Biochemist: The target is a DUF4364 domain-containing protein from Peptoniphilus: METLNISELAQNKLILLFIIKGADNLFTEEELTSFILEREILNFFLFKQYISELLESNFIIFDSKNNYHITEDGKNALELFIENIPVEIKDKIIPSIMLFKRNKTSEKSVLSSYYKDEFERFFVNLTLKESENDILNLTLEVPNEDYAKSICENFKNNPDDFYLNIINYFD

The starting nanobody, numbered sequentially along its chain, is: QVQLQESGGGLVQPGGSLRLSCAASGDVSSLIAEGWYRQSPGKQRELVATININGKKIHVYSVKGRFTISRENAKNAWYLQMNSLKPEDTGVYYCHALDEDLSISWGQGTQVTVSS

Structure prediction before any mutation:
Amino acid sequence: METLNISELAQNKLILLFIIKGADNLFTEEELTSFILEREILNFFLFKQYISELLESNFIIFDSKNNYHITEDGKNALELFIENIPVEIKDKIIPSIMLFKRNKTSEKSVLSSYYKDEFERFFVNLTLKESENDILNLTLEVPNEDYAKSICENFKNNPDDFYLNIINYFD
Amino acid sequence: QVQLQESGGGLVQPGGSLRLSCAASGDVSSLIAEGWYRQSPGKQRELVATININGKKIHVYSVKGRFTISRENAKNAWYLQMNSLKPEDTGVYYCHALDEDLSISWGQGTQVTVSS
Repeated sequence: METLNISELAQNKLILLFIIKGADNLFTEEELTSFILEREILNFFLFKQYISELLESNFIIFDSKNNYHITEDGKNALELFIENIPVEIKDKIIPSIMLFKRNKTSEKSVLSSYYKDEFERFFVNLTLKESENDILNLTLEVPNEDYAKSICENFKNNPDDFYLNIINYFD
Repeated sequence: QVQLQESGGGLVQPGGSLRLSCAASGDVSSLIAEGWYRQSPGKQRELVATININGKKIHVYSVKGRFTISRENAKNAWYLQMNSLKPEDTGVYYCHALDEDLSISWGQGTQVTVSS
């Protein structure tokens, strides 16, 4: 079945609606800006232009919490054209949306440690929890103690990037 | 740059039928979706039905099974067949269209009144 081909401009606006709706309207202006720019979804000028046009068309609004909120009109447009967003784009963005929602709604615990076994091998244990649930639990053999320390420190400093990179590797 | 003209509104008894028409003129080649909104007394304007260029249709739940949107590409026109009309269907019905930039154009509205 062939899908309707829409303009790149319309597709990008639909991607913004998809992101805002997918995040349950939890993005502030600053958070959405960072989300879009860090993932190079749009440059800053295009992002600001398209957000302004979506606001003007009443497809999104600011709610009382200074969050972007998709309107019923925006949901209807998104439902009508959801198939015009390439599956590979949706699949690439969904993990980031899910991580944002989890970070916004849950308290996190980041645990990292390493140990040396009876055969002089080094292992790292990396755990990311949200509330009581394990999100990531990884044990990995590493070449030496300096490597183990580096991985644990990097994980502790950048746990979300670590998790997201693992998810995206399996795409 | 798209002009929209509604017709077909009026007064009808409960259980009756009406057919609304919208004719589009101007830069109609840019349109990717067409549809109908309504504004009932004391309420905000709400979507009734919409159809995209591939024929995918959305009807709001309250009218599903009773209202049918259709499009006649050769005439740049679309229609809302309204059957089994109820007093709560009373309102001003607006045709609308989306262009390839997701910009909205509106008609002027046509009154539909369902009363005995």

How does it sit?

Structural biologist: CDR1 and CDR2 cover the target's Leu4, Leu80 and Phe81. CDR3 reaches its Ser7, Phe59 and the helix bearing Lys13, while the framework meets its Asp73 and Asn76. All structures and binding outcomes here are computed, not measured.

Biochemist: Each step changes the parent sequence, the best binder so far. First is isoleucine 104 to asparagine in CDR3, against the target's Phe59. What is the binding consequence?

Structural biologist: Greatly enhanced predicted binding, so this becomes the parent. Asn104 hydrogen-bonds to the target's Ser57 backbone, while the binder's Leu98 takes over touching Phe59. The amide probably satisfies a polar group that isoleucine cannot.

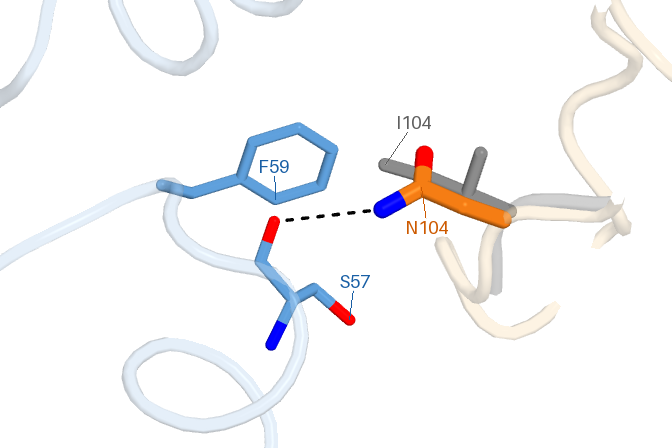
Isoleucine 104 to asparagine near Ser57 and Phe59, with the old side chain gray, the new orange and target residues blue. Throughout, dashed lines are the polar contacts of just the one model drawn; the description keeps to bonds found in a majority of the models.

Biochemist: Is glutamate 100 to valine an improvement? That CDR3 residue's backbone bonds to the target's Ser7.

Structural biologist: No, a predicted step backward, and it is dropped. Val100 keeps that bond and adds one between backbones, so its contacts don't explain the loss.

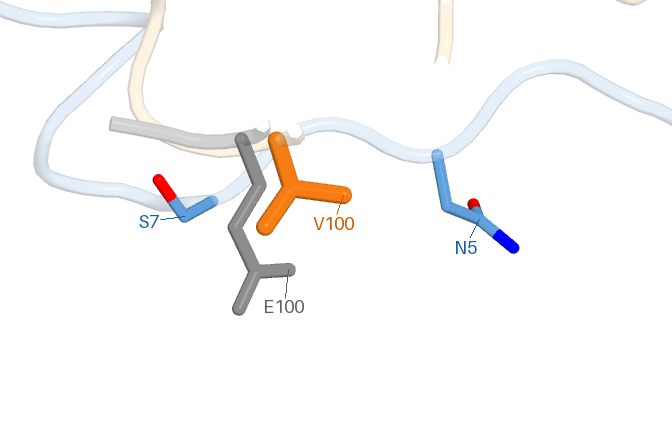
Glutamate 100 to valine near the target's Asn5 and Ser7.

Biochemist: Take isoleucine 53 to leucine, asparagine 54 to tyrosine, glutamate 100 to serine and asparagine 104 to tyrosine. The first two, in CDR2, touch the target's Leu4; the others bond to Ser7 and Ser57. Weaker or stronger?

Structural biologist: Much weaker, as modelled. Leu53 and Tyr54 leave Leu4 for Phe81, and Tyr104 loses the Ser57 bond. Either loss could matter.

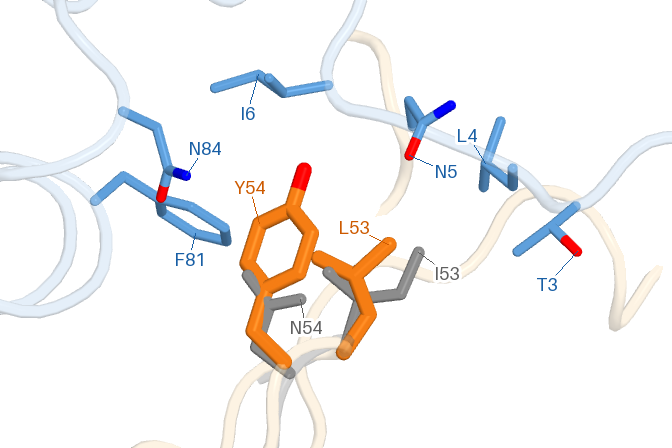
Asparagine 54 to tyrosine and isoleucine 53 to leucine near the target's Leu4, Phe81 and Asn84.

Biochemist: Does affinity improve with isoleucine 32 to phenylalanine, isoleucine 53 to methionine, asparagine 54 to lysine and isoleucine 58 to threonine? Ile32, in CDR1, touches the target's Ile6 and Phe81; 53 and 54 touch Leu4; Ile58, in CDR2, touches Glu79 and Leu80.

Structural biologist: No, predicted affinity drops sharply. No reliable placement emerges, so contacts cannot identify a cause.

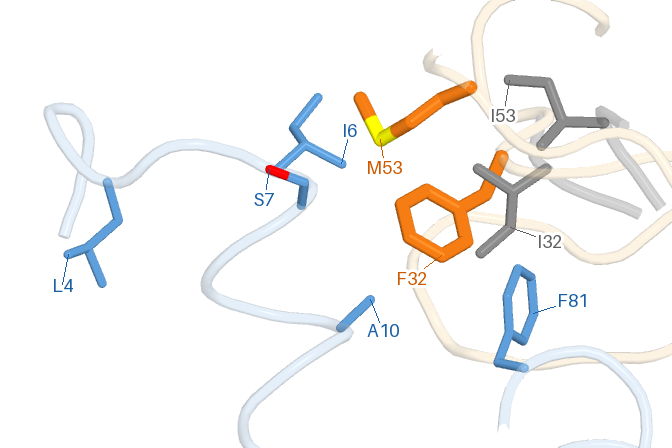
Isoleucine 32 to phenylalanine and isoleucine 53 to methionine near the target's Leu4, Ile6 and Phe81.

Biochemist: From those same contacts, take isoleucine 32 to valine, isoleucine 53 to tyrosine and isoleucine 58 to leucine, plus asparagine 104 to histidine at the target's Ser57. Does that at least match the parent?

Structural biologist: It surpasses it in the prediction, and all four carry forward. Val32 adds the target's Leu4, and Leu58 adds Asn76. Tyr53 lies against Leu4 and Phe81 and hydrogen-bonds to Asn5 and Asn84. His104 keeps the Ser57 bond and touches Phe59. Rings with polar groups plausibly suit these mixed surfaces, though no change is isolated.

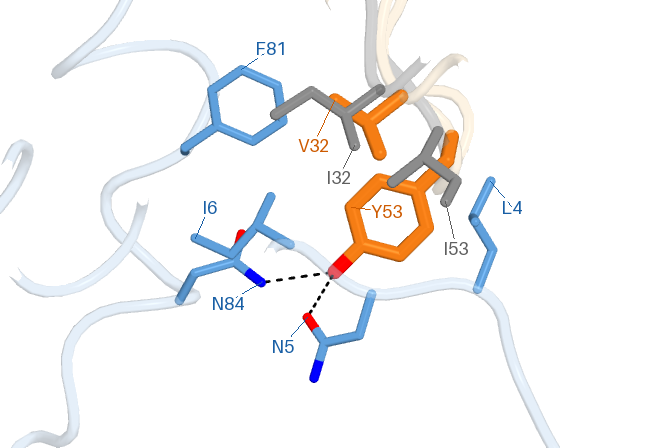
Isoleucine 53 to tyrosine and isoleucine 32 to valine near the target's Leu4, Asn5, Phe81 and Asn84.

Biochemist: What follows from leucine 98 to glutamate with aspartate 101 to serine, both in CDR3? Leu98 now grazes the target's Phe59 and Phe81; Asp101 bonds to Ser7 and, through its backbone, Lys13.

Structural biologist: Greatly reduced predicted binding. The nanobody docks differently, with Glu98 pairing with the target's Lys101 but close to its like-charged Asp24. A charge may be unwelcome beside the original aromatic patch.

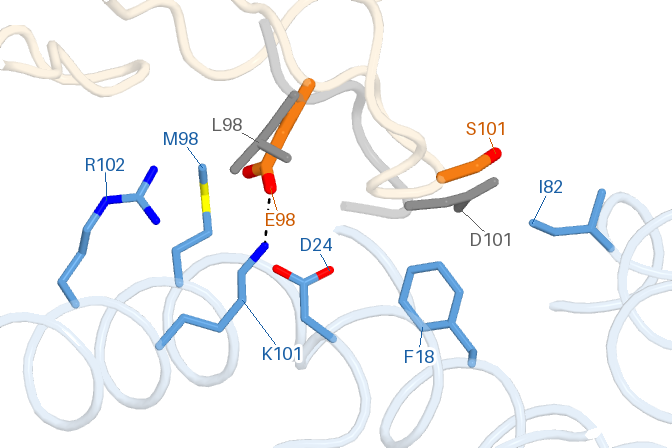
Aspartate 101 to serine and leucine 98 to glutamate near the target's Asp24 and Lys101, with the old binder laid onto the new pose.

Biochemist: Is leucine 58 to arginine alone an improvement? Leucine rests against the target's Asn76, Glu79 and Leu80.

Structural biologist: No, a large predicted setback. Arg58 forms a salt bridge with Glu79 and a hydrogen bond to Asn76, but leaves Leu80. Exposed polar bonds probably cannot repay the lost hydrophobic contact.

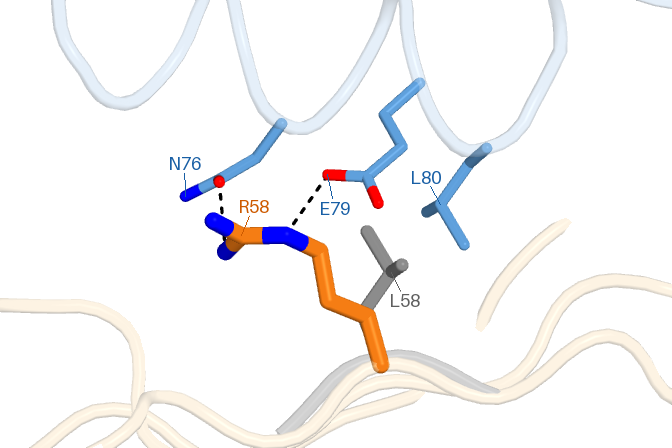
Leucine 58 to arginine near the target's Asn76, Glu79 and Leu80.

Biochemist: Consider asparagine 52 to phenylalanine, tyrosine 53 to phenylalanine, leucine 98 to tyrosine and leucine 102 to valine. All touch the target's Phe81; Asn52 also bonds to Leu80's backbone, and Leu102 meets Ala10 and Leu14. Does binding weaken or strengthen?

Structural biologist: It is predicted to weaken greatly, with no trustworthy docking. Neither phenylalanine can make its predecessor's side-chain hydrogen bonds, which may contribute.

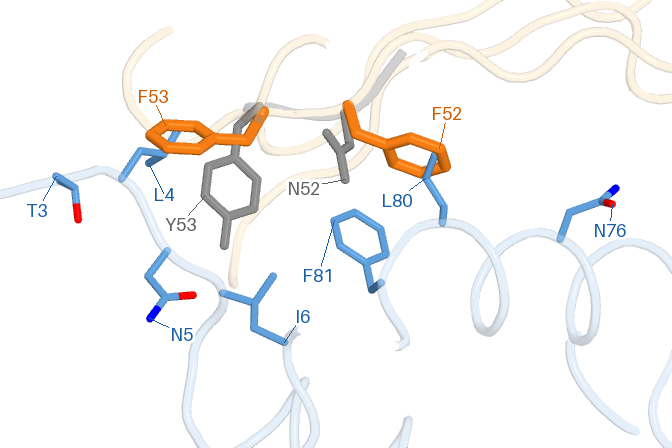
Tyrosine 53 and asparagine 52 to phenylalanine near the target's Asn5, Leu80 and Phe81, with the variant laid onto the earlier pose.

Biochemist: What about affinity with valine 32 to glutamine, alanine 33 to leucine, leucine 98 to methionine and aspartate 101 to tyrosine? The first three border the target's Phe81; Asp101 bonds to Ser7.

Structural biologist: Computed affinity falls steeply, and the placement is uncertain. Crowding around Phe81 is possible, but only a guess.

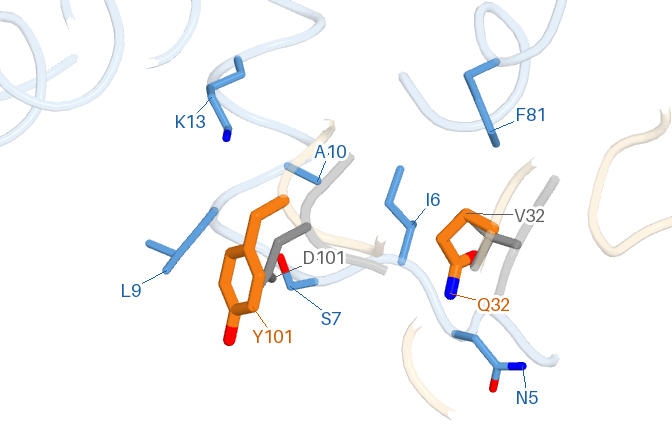
Aspartate 101 to tyrosine and valine 32 to glutamine near the target's Ser7, Lys13 and Phe81.

Biochemist: Take glutamate 100 to valine, at the target's Ser7, with serine 103 to arginine, a CDR3 position lacking steady contact. Is that at least as good as the parent?

Structural biologist: Yes, it is predicted to be better, and both are kept. Val100 preserves the backbone bonds, and Arg103 forms a salt bridge with the target's Glu53, despite its like-charged Lys13 nearby. That bridge may explain the gain, since valine alone hurt an earlier parent, but arginine is never tested alone.

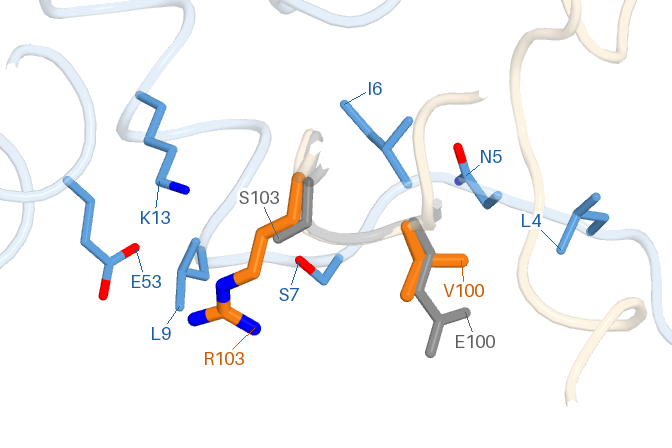
Glutamate 100 to valine and serine 103 to arginine near the target's Ser7, Lys13 and Glu53.

Biochemist: What does aspartate 101 to serine do by itself? Aspartate contacts the target's Ser7, Leu9 and Lys13.

Structural biologist: It reduces predicted binding. Only the backbone bond to Lys13 survives; serine seems too short to reach the others.

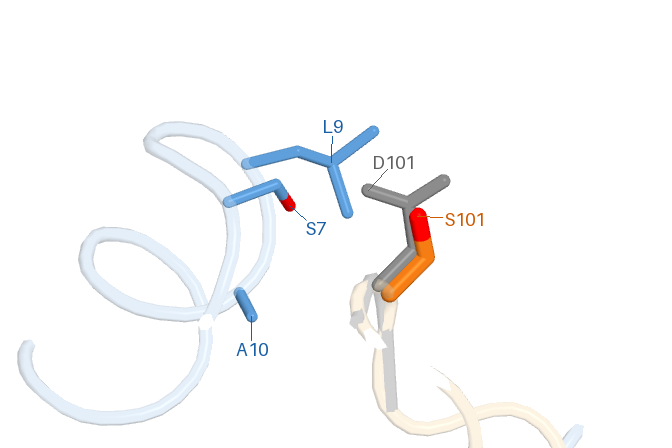
Aspartate 101 to serine near the target's Ser7, Leu9 and Ala10.

Biochemist: Is asparagine 52 to leucine with valine 100 to leucine an improvement? They bond to the target's Leu80 and Ser7, respectively.

Structural biologist: No, a long step backward in the prediction. Leu100 keeps its bonds and reaches the target's Leu4, but Leu52 loses Leu80, and the binder's Tyr53 loses Asn5. Asparagine may anchor CDR2, though the changes aren't separated.

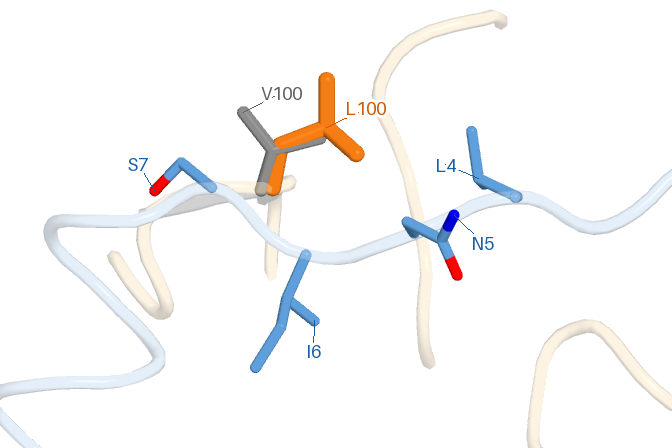
Valine 100 to leucine near the target's Leu4 and Ser7.

Biochemist: Take tyrosine 53 to isoleucine, lysine 56 to arginine, aspartate 101 to tyrosine and arginine 103 to asparagine. In order, these bond to the target's Asn5 and Asn84, Glu79's backbone, Ser7, and Glu53. Stronger or weaker?

Structural biologist: Far weaker, as computed. Arg56 keeps its bond, but the other three lose those named, and Ile53 touches only Leu4. The losses probably add up.

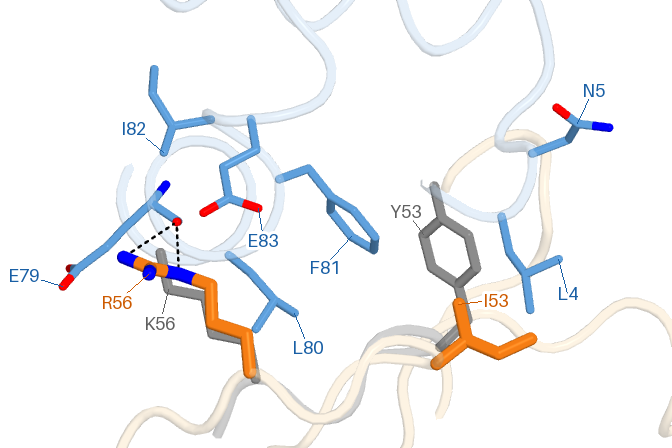
Tyrosine 53 to isoleucine and lysine 56 to arginine near the target's Leu4, Asn5 and Glu79.

Biochemist: Does affinity improve with threonine 50 to alanine, tyrosine 53 to arginine, aspartate 101 to leucine and arginine 103 to phenylalanine? Thr50, in CDR2, touches the target's Leu80; the rest make the bonds just described.

Structural biologist: No, predicted affinity drops. Ala50 still touches Leu80, but Arg53 finds no steady partner. Leu101 and Phe103 rest against the target's Leu9 and Glu53 without side-chain bonds, probably a poor exchange.

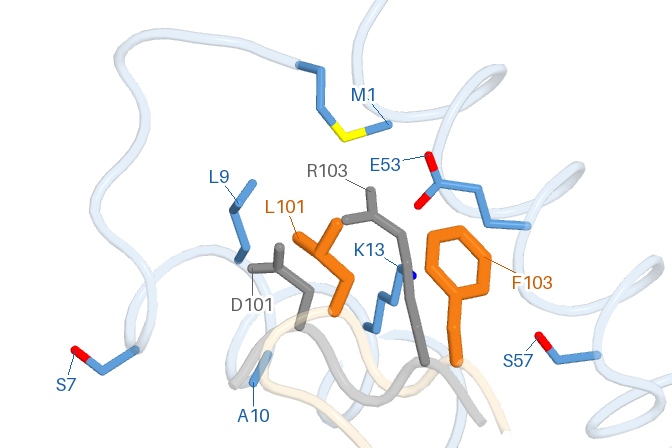
Aspartate 101 to leucine and arginine 103 to phenylalanine near the target's Ser7, Leu9 and Glu53.

Biochemist: Do valine 32 to alanine, leucine 58 to isoleucine, leucine 98 to valine and leucine 102 to phenylalanine together clear the parent's bar? Leu58 touches the target's Leu80; the others border Phe81.

Structural biologist: No, they are predicted to fall far short, with no dependable binding position. Side-chain shape may matter here, but contacts cannot confirm it.

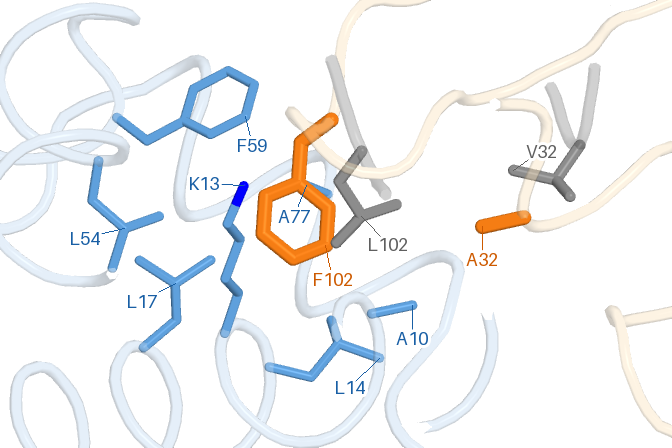
Leucine 102 to phenylalanine and valine 32 to alanine, with the target's Ala10, Leu14 and Phe59.

Biochemist: Which design is best overall?

Structural biologist: The one carrying Val32, Tyr53, Leu58, Val100, Arg103 and His104, confidently modelled and predicted to bind far better than the start: QVQLQESGGGLVQPGGSLRLSCAASGDVSSLVAEGWYRQSPGKQRELVATINYNGKKLHVYSVKGRFTISRENAKNAWYLQMNSLKPEDTGVYYCHALDVDLRHSWGQGTQVTVSS

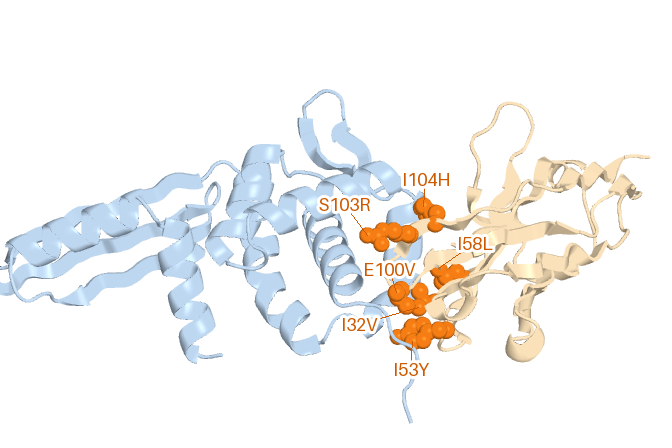
The final complex, target pale blue and binder pale orange, with changed side chains as orange spheres.

Biochemist: What does this target want from a binder?

Structural biologist: The predictions favor modest hydrophobic side chains at binder positions 32, 33 and 102 around the target's Phe81, and leucine at 58 against its Leu80. They favor polar partners around that core: Asn52 for the Leu80 backbone, Tyr53 for Asn5 and Asn84, Asp101 for Ser7, Arg103 for Glu53, and histidine or asparagine at 104 for the Ser57 backbone. Single changes support Leu58, Asp101 and Asn104; the rest is inferred from contacts and combinations. Avoid trading the Leu80 contact for a salt bridge, removing these polar bonds, or reshaping several residues around Phe81 at once.